Researcher: An aspartate stands out at this site, a negative charge beside a largely hydrophobic patch. The target is a beta-barrel domain of Neisseria transferrin-binding protein B.

Target: MVSKNFSHNTAKYTAPSGNMNTSVTVDGRTIDLSKANEAFRFKEEIAAAEGNISTRQTLLSGRKYSHVRFGGQGMGVVDANYRPTHYHDTFAIGNITPLNGADAMPTSGKATYIGDAVVGTAGVLLSSQSKFNVDFGAKTIKGYIDTAYEIPLSGKIVGASFSGDQDGVTMKGNFFGPKAAELGGVFSAEHRNSSYQGAFGAKKQ

Starting nanobody: QVQLVESGGALVQPGGSLRLSCAASGFTFLYGFMRWYRQAPGKEREWVAGMIVIIGTTSYEDSVKGRFTISRDDARNTVYLQMNSLKPEDTAVYYCNVADGRDYWGQGTQVTVSS

Predicted structure:
């Protein structure tokens, strides 16, 4: 199973390990996924962090997605004076679309994907939506994540993977399920004095 | 039932000011991204301004920066757009939107800037 993720403080892409129905390990930290499917869209948990008034927040995609699990965890300050903490672990994992056979990646045509996002900023995790336009012939993916503004995502497809790095916005991800039924990935963006790190997932329309 | 209701649109002279309101009911917008969009006749809807509500961070489209200000009133579950130094090019229907993984839009409020 191949997916990419990153942790905040210094944005870096990592190779996560685990299973979309049980757990994922991101940069040596393990996130429990066994109860994510109880919620249709997102399962959220908030737990008090040690030592500070910060909480540890986990926000995970649910049973809306059959082939990808995505989300994140982070530390946030829950009072009126937010103080960003040092990380957002975000991920997208699942059953990557094969390159051969009946369920293989499309090699031509276009598709629209509509979905969701987990957005980390200033020590909080928030949910939002995502949209992508994919051209399998041209091997391009373009989309956006809805935040305070529409974060533009643009990249190229290689196999069942995609990546992009444009105008201070980076992403990495995969197609999941038969015939690229779903997609998911992680992103990082700097815009208008705000730093965003997140995960997204979307379903072919 | 989730609803977003804009109000405060009016006819004003160039250089004037207006304050738009976006009131939410059926959910707490504190955990979302609030945006203002506008749509002029014959044009596509465009992003104007946005807020990460829980932390208060705001951002603005370049043509309105310095003239428009987002604020919030958590007790009323309401976000405001203060529009100063209005120009005829600001004439549009203004929409508020919440992005929290659900895409909710208000019905819009008309702002007309004309001498």
């Amino acid at each position: 199973m191949v997916s990419k993720n990153f942790s905040h403080n210094t944005a870096k892409y990592t190779a996560p390990s685990g299973n979309m129905n049980t757990s994922v390990t991101v940069d040596g930290r393990t996130i429990d996924l066994s109860k994510a499917n109880e919620a249709f869209r997102f399962k959220e948990e908030i737990a008090a962090a040690e030592g500070n008034i910060s909480t540890r927040q986990t926000l995970l995609s649910g049973r809306k997605y059959s082939h990808v699990r995505f989300g994140g965890q982070g530390m946030g300050v829950v009072d009126a004076n937010y103080r960003p903490t040092h990380y957002h672990d975000t991920f997208a994992i699942g059953n990557i679309t094969p390159l051969n056979g009946a369920d293989a990646m499309p090699t031509s045509g276009k598709a629209t994907y509509i979905g969701d996002a987990v957005v980390g900023t200033a020590g909080v995790l928030l949910s939002s939506q995502s949209k992508f336009n994919v051209d399998f012939g041209a091997k391009t993916i373009k989309g956006y994540i809805d935040t305070a503004y529409e974060i533009p995502l643009s990249g190229k497809i290689v196999g069942a993977s995609f990546s992009g790095d444009q105008d201070g916005v980076t992403m990495k991800g995969n197609f999941f399920g038969p015939k690229a039924a779903e997609l998911g990935g992680v992103f990082s963006a700097e815009h208008r004095n705000s730093s965003y790190q997140g995960a997204f997932g979307a379903k072919k329309q | 039932q989730v609803q977003l209701v804009e109000s405060g649109g009016a006819l004003v002279q160039p250089g004037g000011s207006l304050r738009l309101s976006c009131a939410a009911s059926g959910f707490t917008f504190l955990y979302g991204f609030m945006r203002w969009y506008r749509q002029a006749p014959g044009k596509e809807r465009e992003w104007v301004a946005g807020m990460i509500v829980i932390i208060g961070t705001t951002s603005y489209e370049d043509s309105v920066k310095g003239r428009f200000t987002i604020s919030r009133d958590d007790a009323r579950n309401t976000v405001y757009l203060q529009m100063n130094s209005l120009k005829p090019e600001d004439t549009a229907v203004y929409y508020c939107n919440v992005a929290d993984g659900r895409d909710y839009w208000g019905q819009g409020t008309q702002v007309t800037v004309s001498s």

Modeller: That aspartate is the target's D146. Both chains are numbered sequentially, without an antibody scheme, and every swap is in the nanobody. All structures and binding effects here come from computation, not experiment. Each round is compared with the parent, the best design so far.

Researcher: What about Y31F and R35H in CDR1? Y31 grazes target L126, while R35 salt-bridges D146, hydrogen-bonds to the T147 backbone and packs against A148.

Modeller: The pair is a large predicted loss, with no reliable pose. Histidine is shorter and mostly neutral, so it probably cannot keep the salt bridge, though Y31F may contribute.

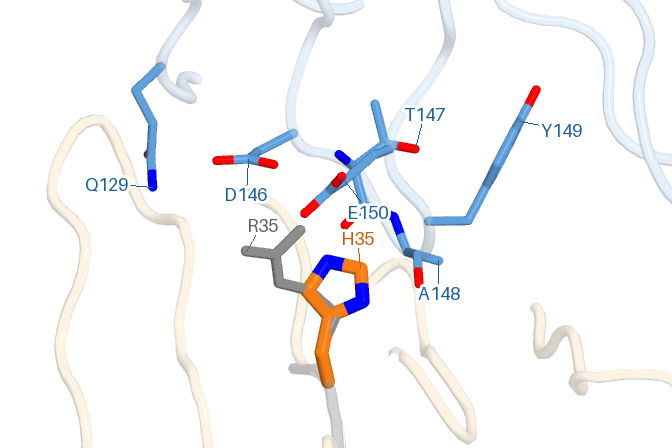
R35H overlaid on the parent's pose near D146, T147 and A148, with the old side chain gray, the new orange and target residues blue. Here and below, any dashes link polar atoms that lie close in one sampled model; some don't hold up in repeat predictions, and the text doesn't count them.

Researcher: And F33S with S59E? F33 rests on target V119, L126, S128, T147 and A148; S59, in CDR2, brushes A148 and R192.

Modeller: This is a poorer predicted binder, and its placement is uncertain. Serine would leave much of the ring's hydrophobic patch uncovered.

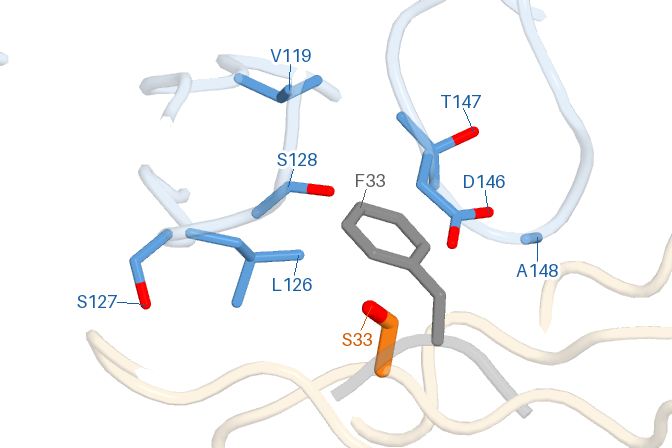
F33S beside target V119, L126 and A148.

Researcher: Next come M51L and D100N. M51 in CDR2 skims target A148, and the backbone of D100 in CDR3 hydrogen-bonds to R41 and S127.

Modeller: Together they are predicted to impair binding severely, leaving no dependable pose. The contacts don't explain it, since asparagine could offer the same backbone bonds.

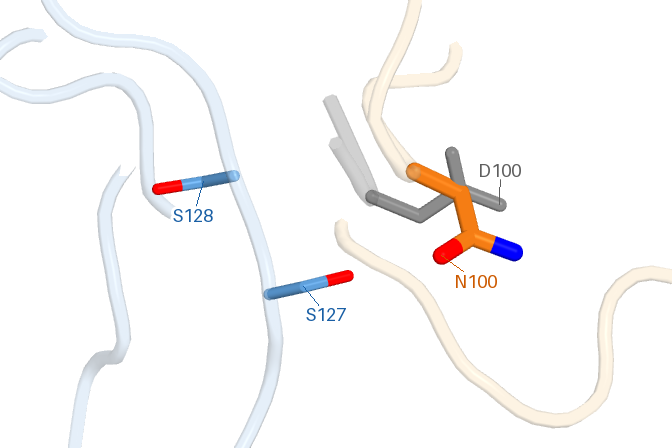
D100N near target S127 and S128.

Researcher: Suppose D100I accompanies I55M, where CDR2's I55 lightly meets target Y82, T121, A122 and V124?

Modeller: That underperforms badly in silico, with no settled pose. Both rounds removing D100's charge lose, hinting that it matters, but neither isolates it.

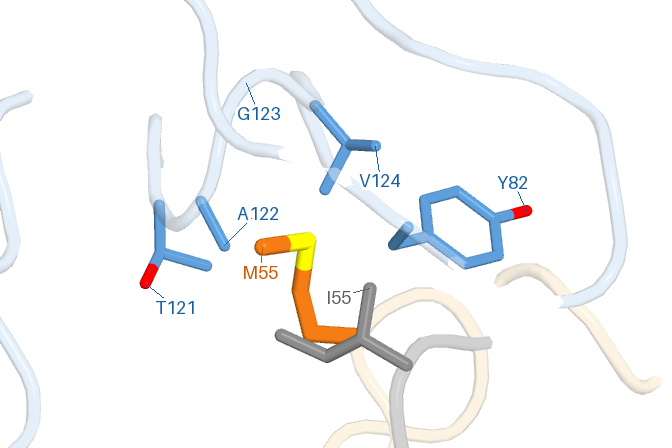
I55M overlaid on the parent's pose near target Y82, T121 and V124.

Researcher: How do I52T and A99K fare? I52 in CDR2 packs against target T121 and Y196; A99 in CDR3 only skirts S127, S128, Q129 and D146.

Modeller: They are predicted to improve binding, and both carry forward. T52 hydrogen-bonds to Y196, while K99 reaches Q129 with a hydrogen bond and gives D146 a second salt bridge. These polar matches plausibly outweigh the lost bonds from nanobody Y37 to target E150 and from D100 to R41. Nanobody R102 also no longer crowds the like-charged R41.

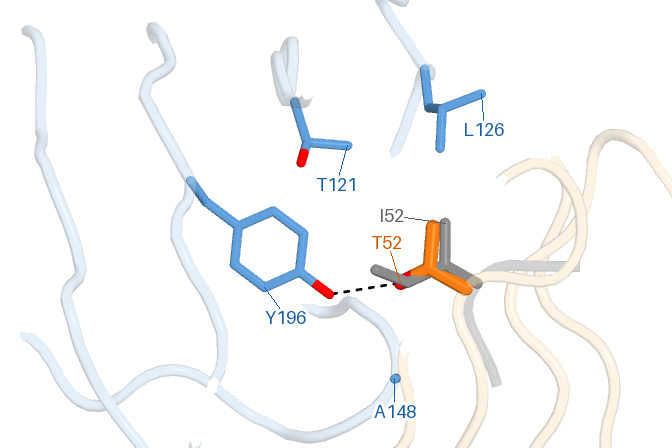
I52T beside target T121 and Y196.

Researcher: Now F29G and I55D? F29 in CDR1 has no steady target contact, and I55 lies against target T121 and A122.

Modeller: This design is predicted to bind more tightly and becomes the parent. D55 hydrogen-bonds to T121, suggesting that this hydroxyl suits a polar partner. G29 makes no steady contact, but could help through loop shape.

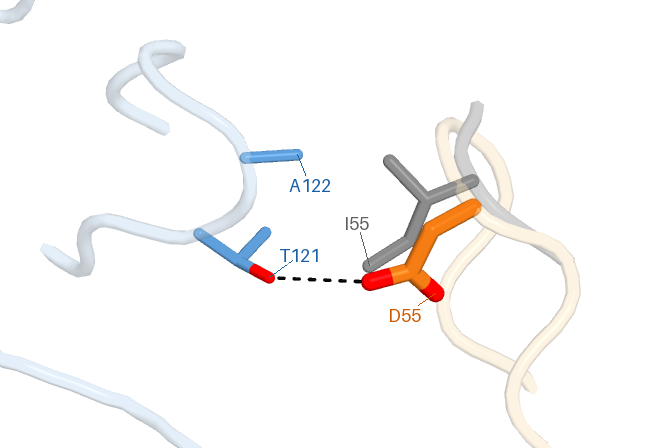
I55D beside target T121 and A122.

Researcher: What of T52N and S59L? T52 bonds to target Y196, and S59 now hydrogen-bonds to the R192 backbone.

Modeller: The result is a much poorer predicted binder. N52 bonds to T121 instead, L59 packs against Y149 and R192, and nanobody G101 loses its backbone bond to target Q129. The added packing apparently cannot repay the original hydrogen bonds.

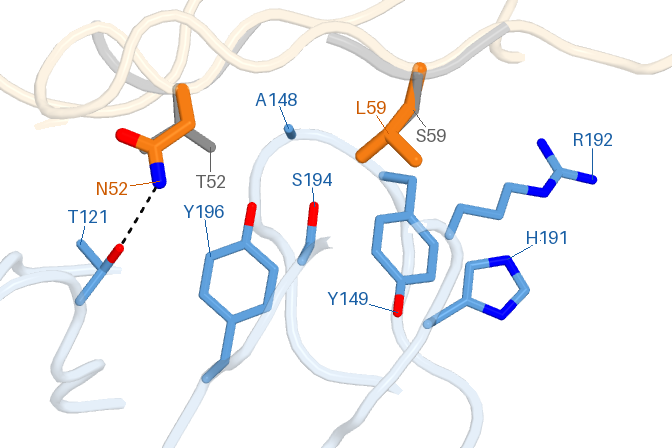
T52N and S59L among target T121, Y149, R192 and Y196.

Researcher: Then S59T, at that same serine, with D103Y? D103 in CDR3 sits near the like-charged target D146.

Modeller: That brings a large predicted loss. Y103 packs against D146 and hydrogen-bonds to it, but T59 trades the backbone bond for packing on Y149 and R192, and G101 again releases Q129. Even an extra methyl may misplace the hydroxyl at 59, though tyrosine's bulk could also be responsible.

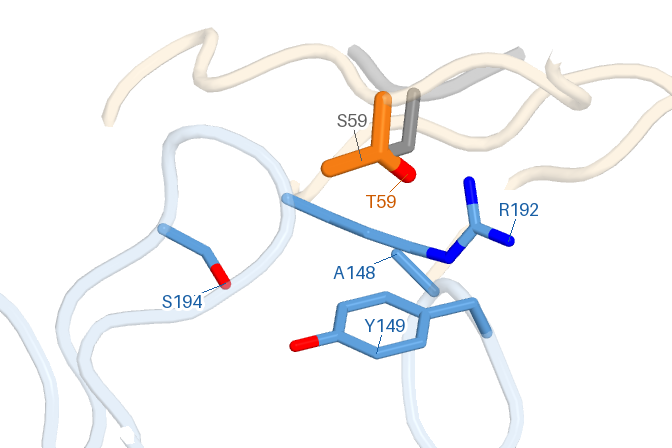
S59T beside target Y149 and R192.

Researcher: Consider R35L with M51L. R35 still holds target D146, T147 and A148, and M51 just reaches A148.

Modeller: The variant is predicted to bind far more weakly, without a trustworthy pose. Leucine cannot form arginine's salt bridge or side-chain hydrogen bond, a likely cost, although M51L also appears in an earlier loss.

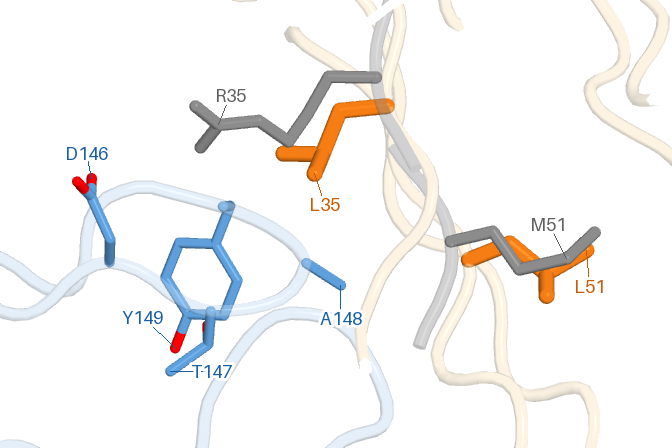
R35L and M51L near target D146, T147 and A148.

Researcher: What happens with F33I and D55K? F33 covers target V119, L126, T147 and A148; D55 bonds to T121.

Modeller: They underperform heavily in silico, and the pose is unresolved. Branched isoleucine may fit poorly where a flat ring lies, and lysine cannot accept a hydrogen bond from T121.

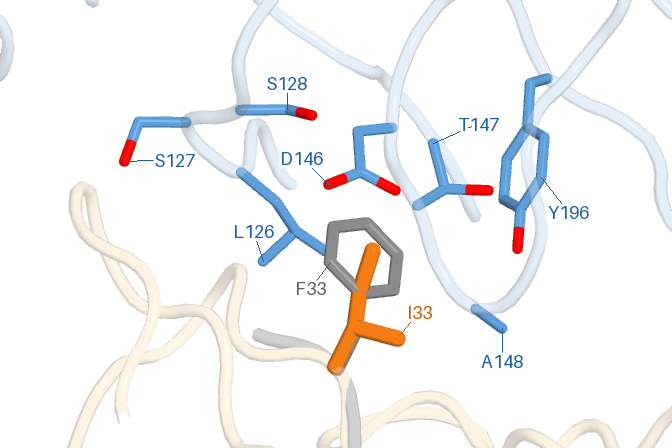
F33I overlaid on the parent's pose near target L126, T147 and A148.

Researcher: And F33L on that patch, with D103H at the aspartate neighbouring target D146?

Modeller: These are predicted to impair binding greatly, with no convincing placement. Leucine is hydrophobic too, so the ring's size or shape may matter, though histidine's share is unknown.

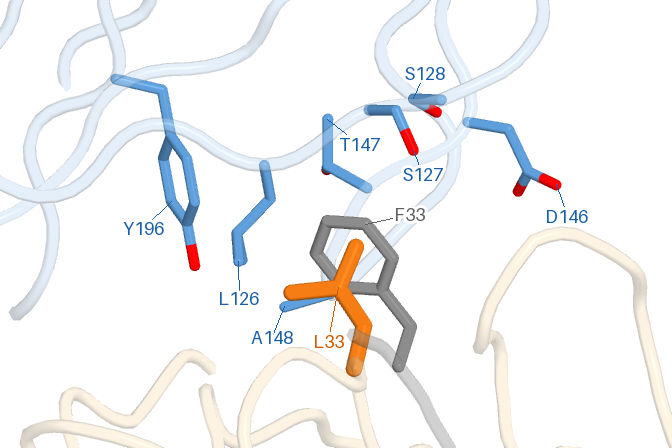
F33L beside target L126, T147 and A148.

Researcher: How about R35E and S59R, replacing the partners of target D146 and the R192 backbone?

Modeller: Another large predicted loss, with no credible pose. Repulsion is a reasonable guess: glutamate would face D146, and the new arginine would approach R192.

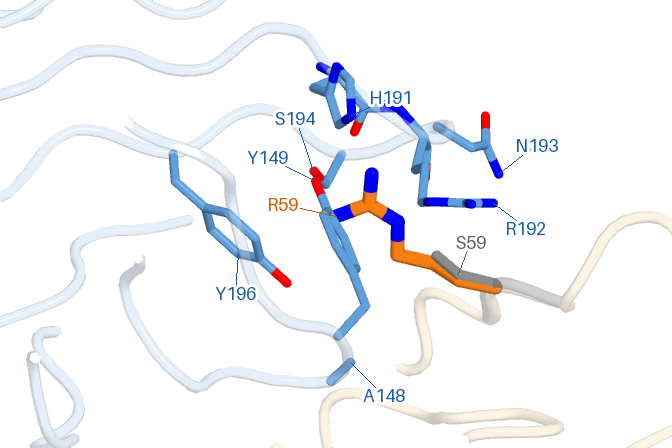
S59R overlaid on the parent's pose near target Y149 and R192.

Researcher: In CDR3, what do K99P and G101S do? K99 engages target D146 and Q129, and G101's backbone bonds to Q129.

Modeller: They make a poorer predicted binder. P99 packs on D146 and gains a backbone bond to S128, but the salt bridge and both Q129 bonds disappear, as does D55's bond to T121. New bonds elsewhere, including nanobody Y37 to target E150, seemingly fall short of compensating.

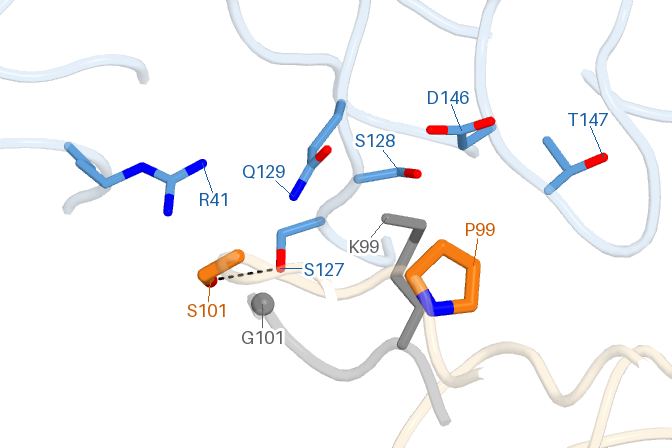
K99P and G101S near target S128, Q129 and D146.

Researcher: Take Y31L with D103E. Y31 now grazes target R41, and D103 remains near D146.

Modeller: This pair is predicted to bind more weakly. L31 finds no steady contact, and E103 keeps the like-charge pairing. Such small contact changes leave the cause unclear.

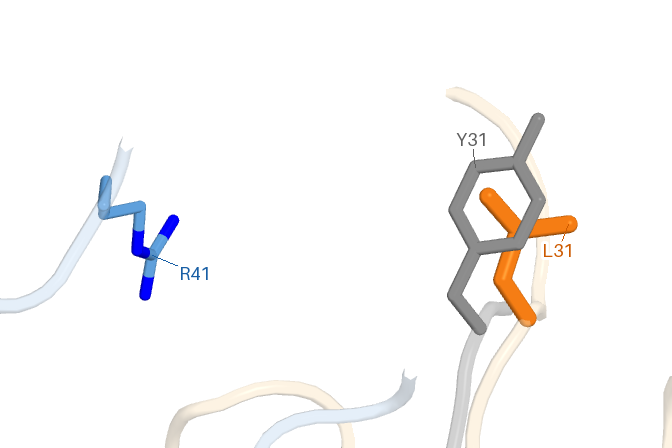
Y31L near target R41.

Researcher: What about Y31R with G32L, given that Y31 only brushes target R41 and G32 only brushes L126?

Modeller: The pair outperforms the parent in silico and replaces it. R31 packs along target F42, V124 and L126 and hydrogen-bonds to the L125 backbone, while L32 stays marginal. Arginine's long stem and polar tip seem suited to this hydrophobic strand edge, although the swaps are not separated.

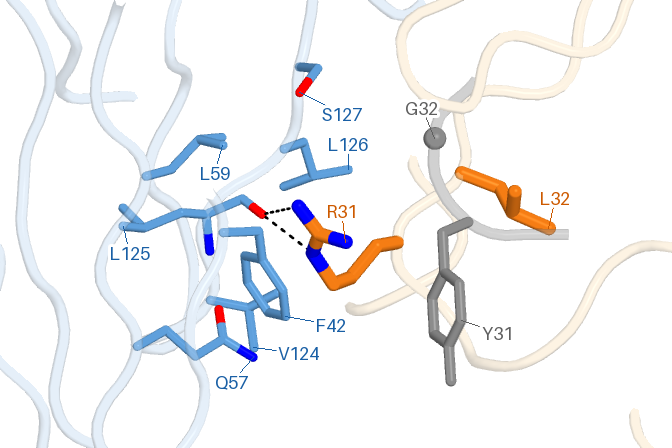
Y31R and G32L beside target F42, V124, L125 and L126.

Researcher: And F33S with T52I, changing the ring over target V119 and L126 and the threonine bonded to Y196?

Modeller: They are predicted to impair binding sharply, and no pose is reliable. Losing both the ring's packing and the hydroxyl's bond is the probable reason.

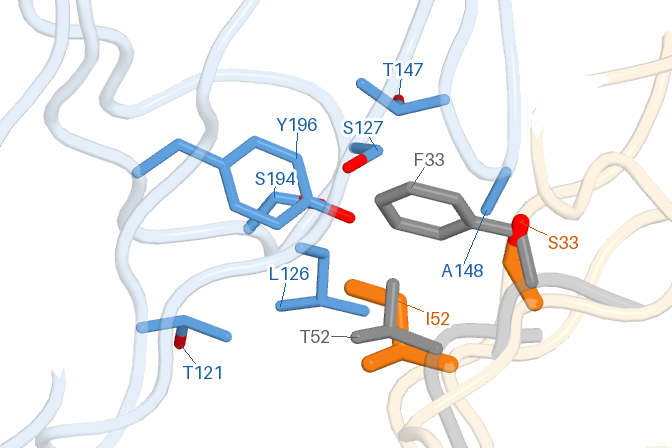
F33S and T52I overlaid on the parent's pose near target L126, A148 and Y196.

Researcher: Which design comes out on top?

Modeller: The one carrying F29G, Y31R, G32L, I52T, I55D and A99K. It is a far better predicted binder than the start, with a confidently modelled interface.

Final nanobody: QVQLVESGGALVQPGGSLRLSCAASGFTGLRLFMRWYRQAPGKEREWVAGMTVIDGTTSYEDSVKGRFTISRDDARNTVYLQMNSLKPEDTAVYYCNVKDGRDYWGQGTQVTVSS

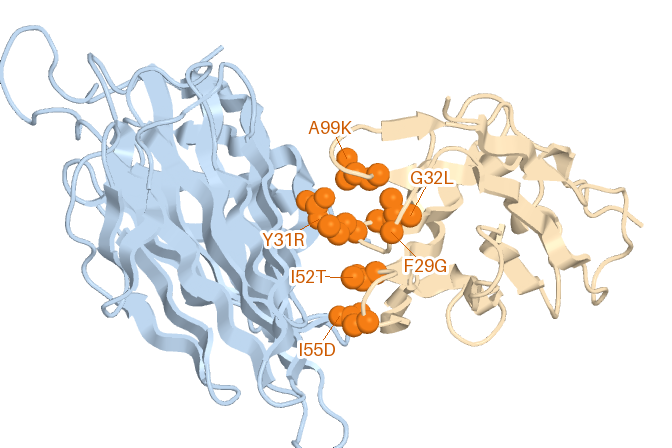
The final complex, with the target pale blue, the nanobody pale orange and changed side chains as orange spheres.

Researcher: So what does this target want?

Modeller: The predictions favor positive side chains at nanobody positions 35 and 99 around target D146, phenylalanine at 33 over V119, L126 and A148, and arginine at 31 along V124 to L126. They favor short hydrogen-bonding residues in CDR2: T52 for target Y196, D55 for T121 and S59 for the R192 backbone. Framework W47, never varied, packs on target A148 and Y149.

They disfavor shrinking F33, enlarging S59, or removing the charge at 35 or 99. Replacing D103 never pays either, despite its nearness to D146. Because every round pairs two swaps, each single-position preference remains an inference.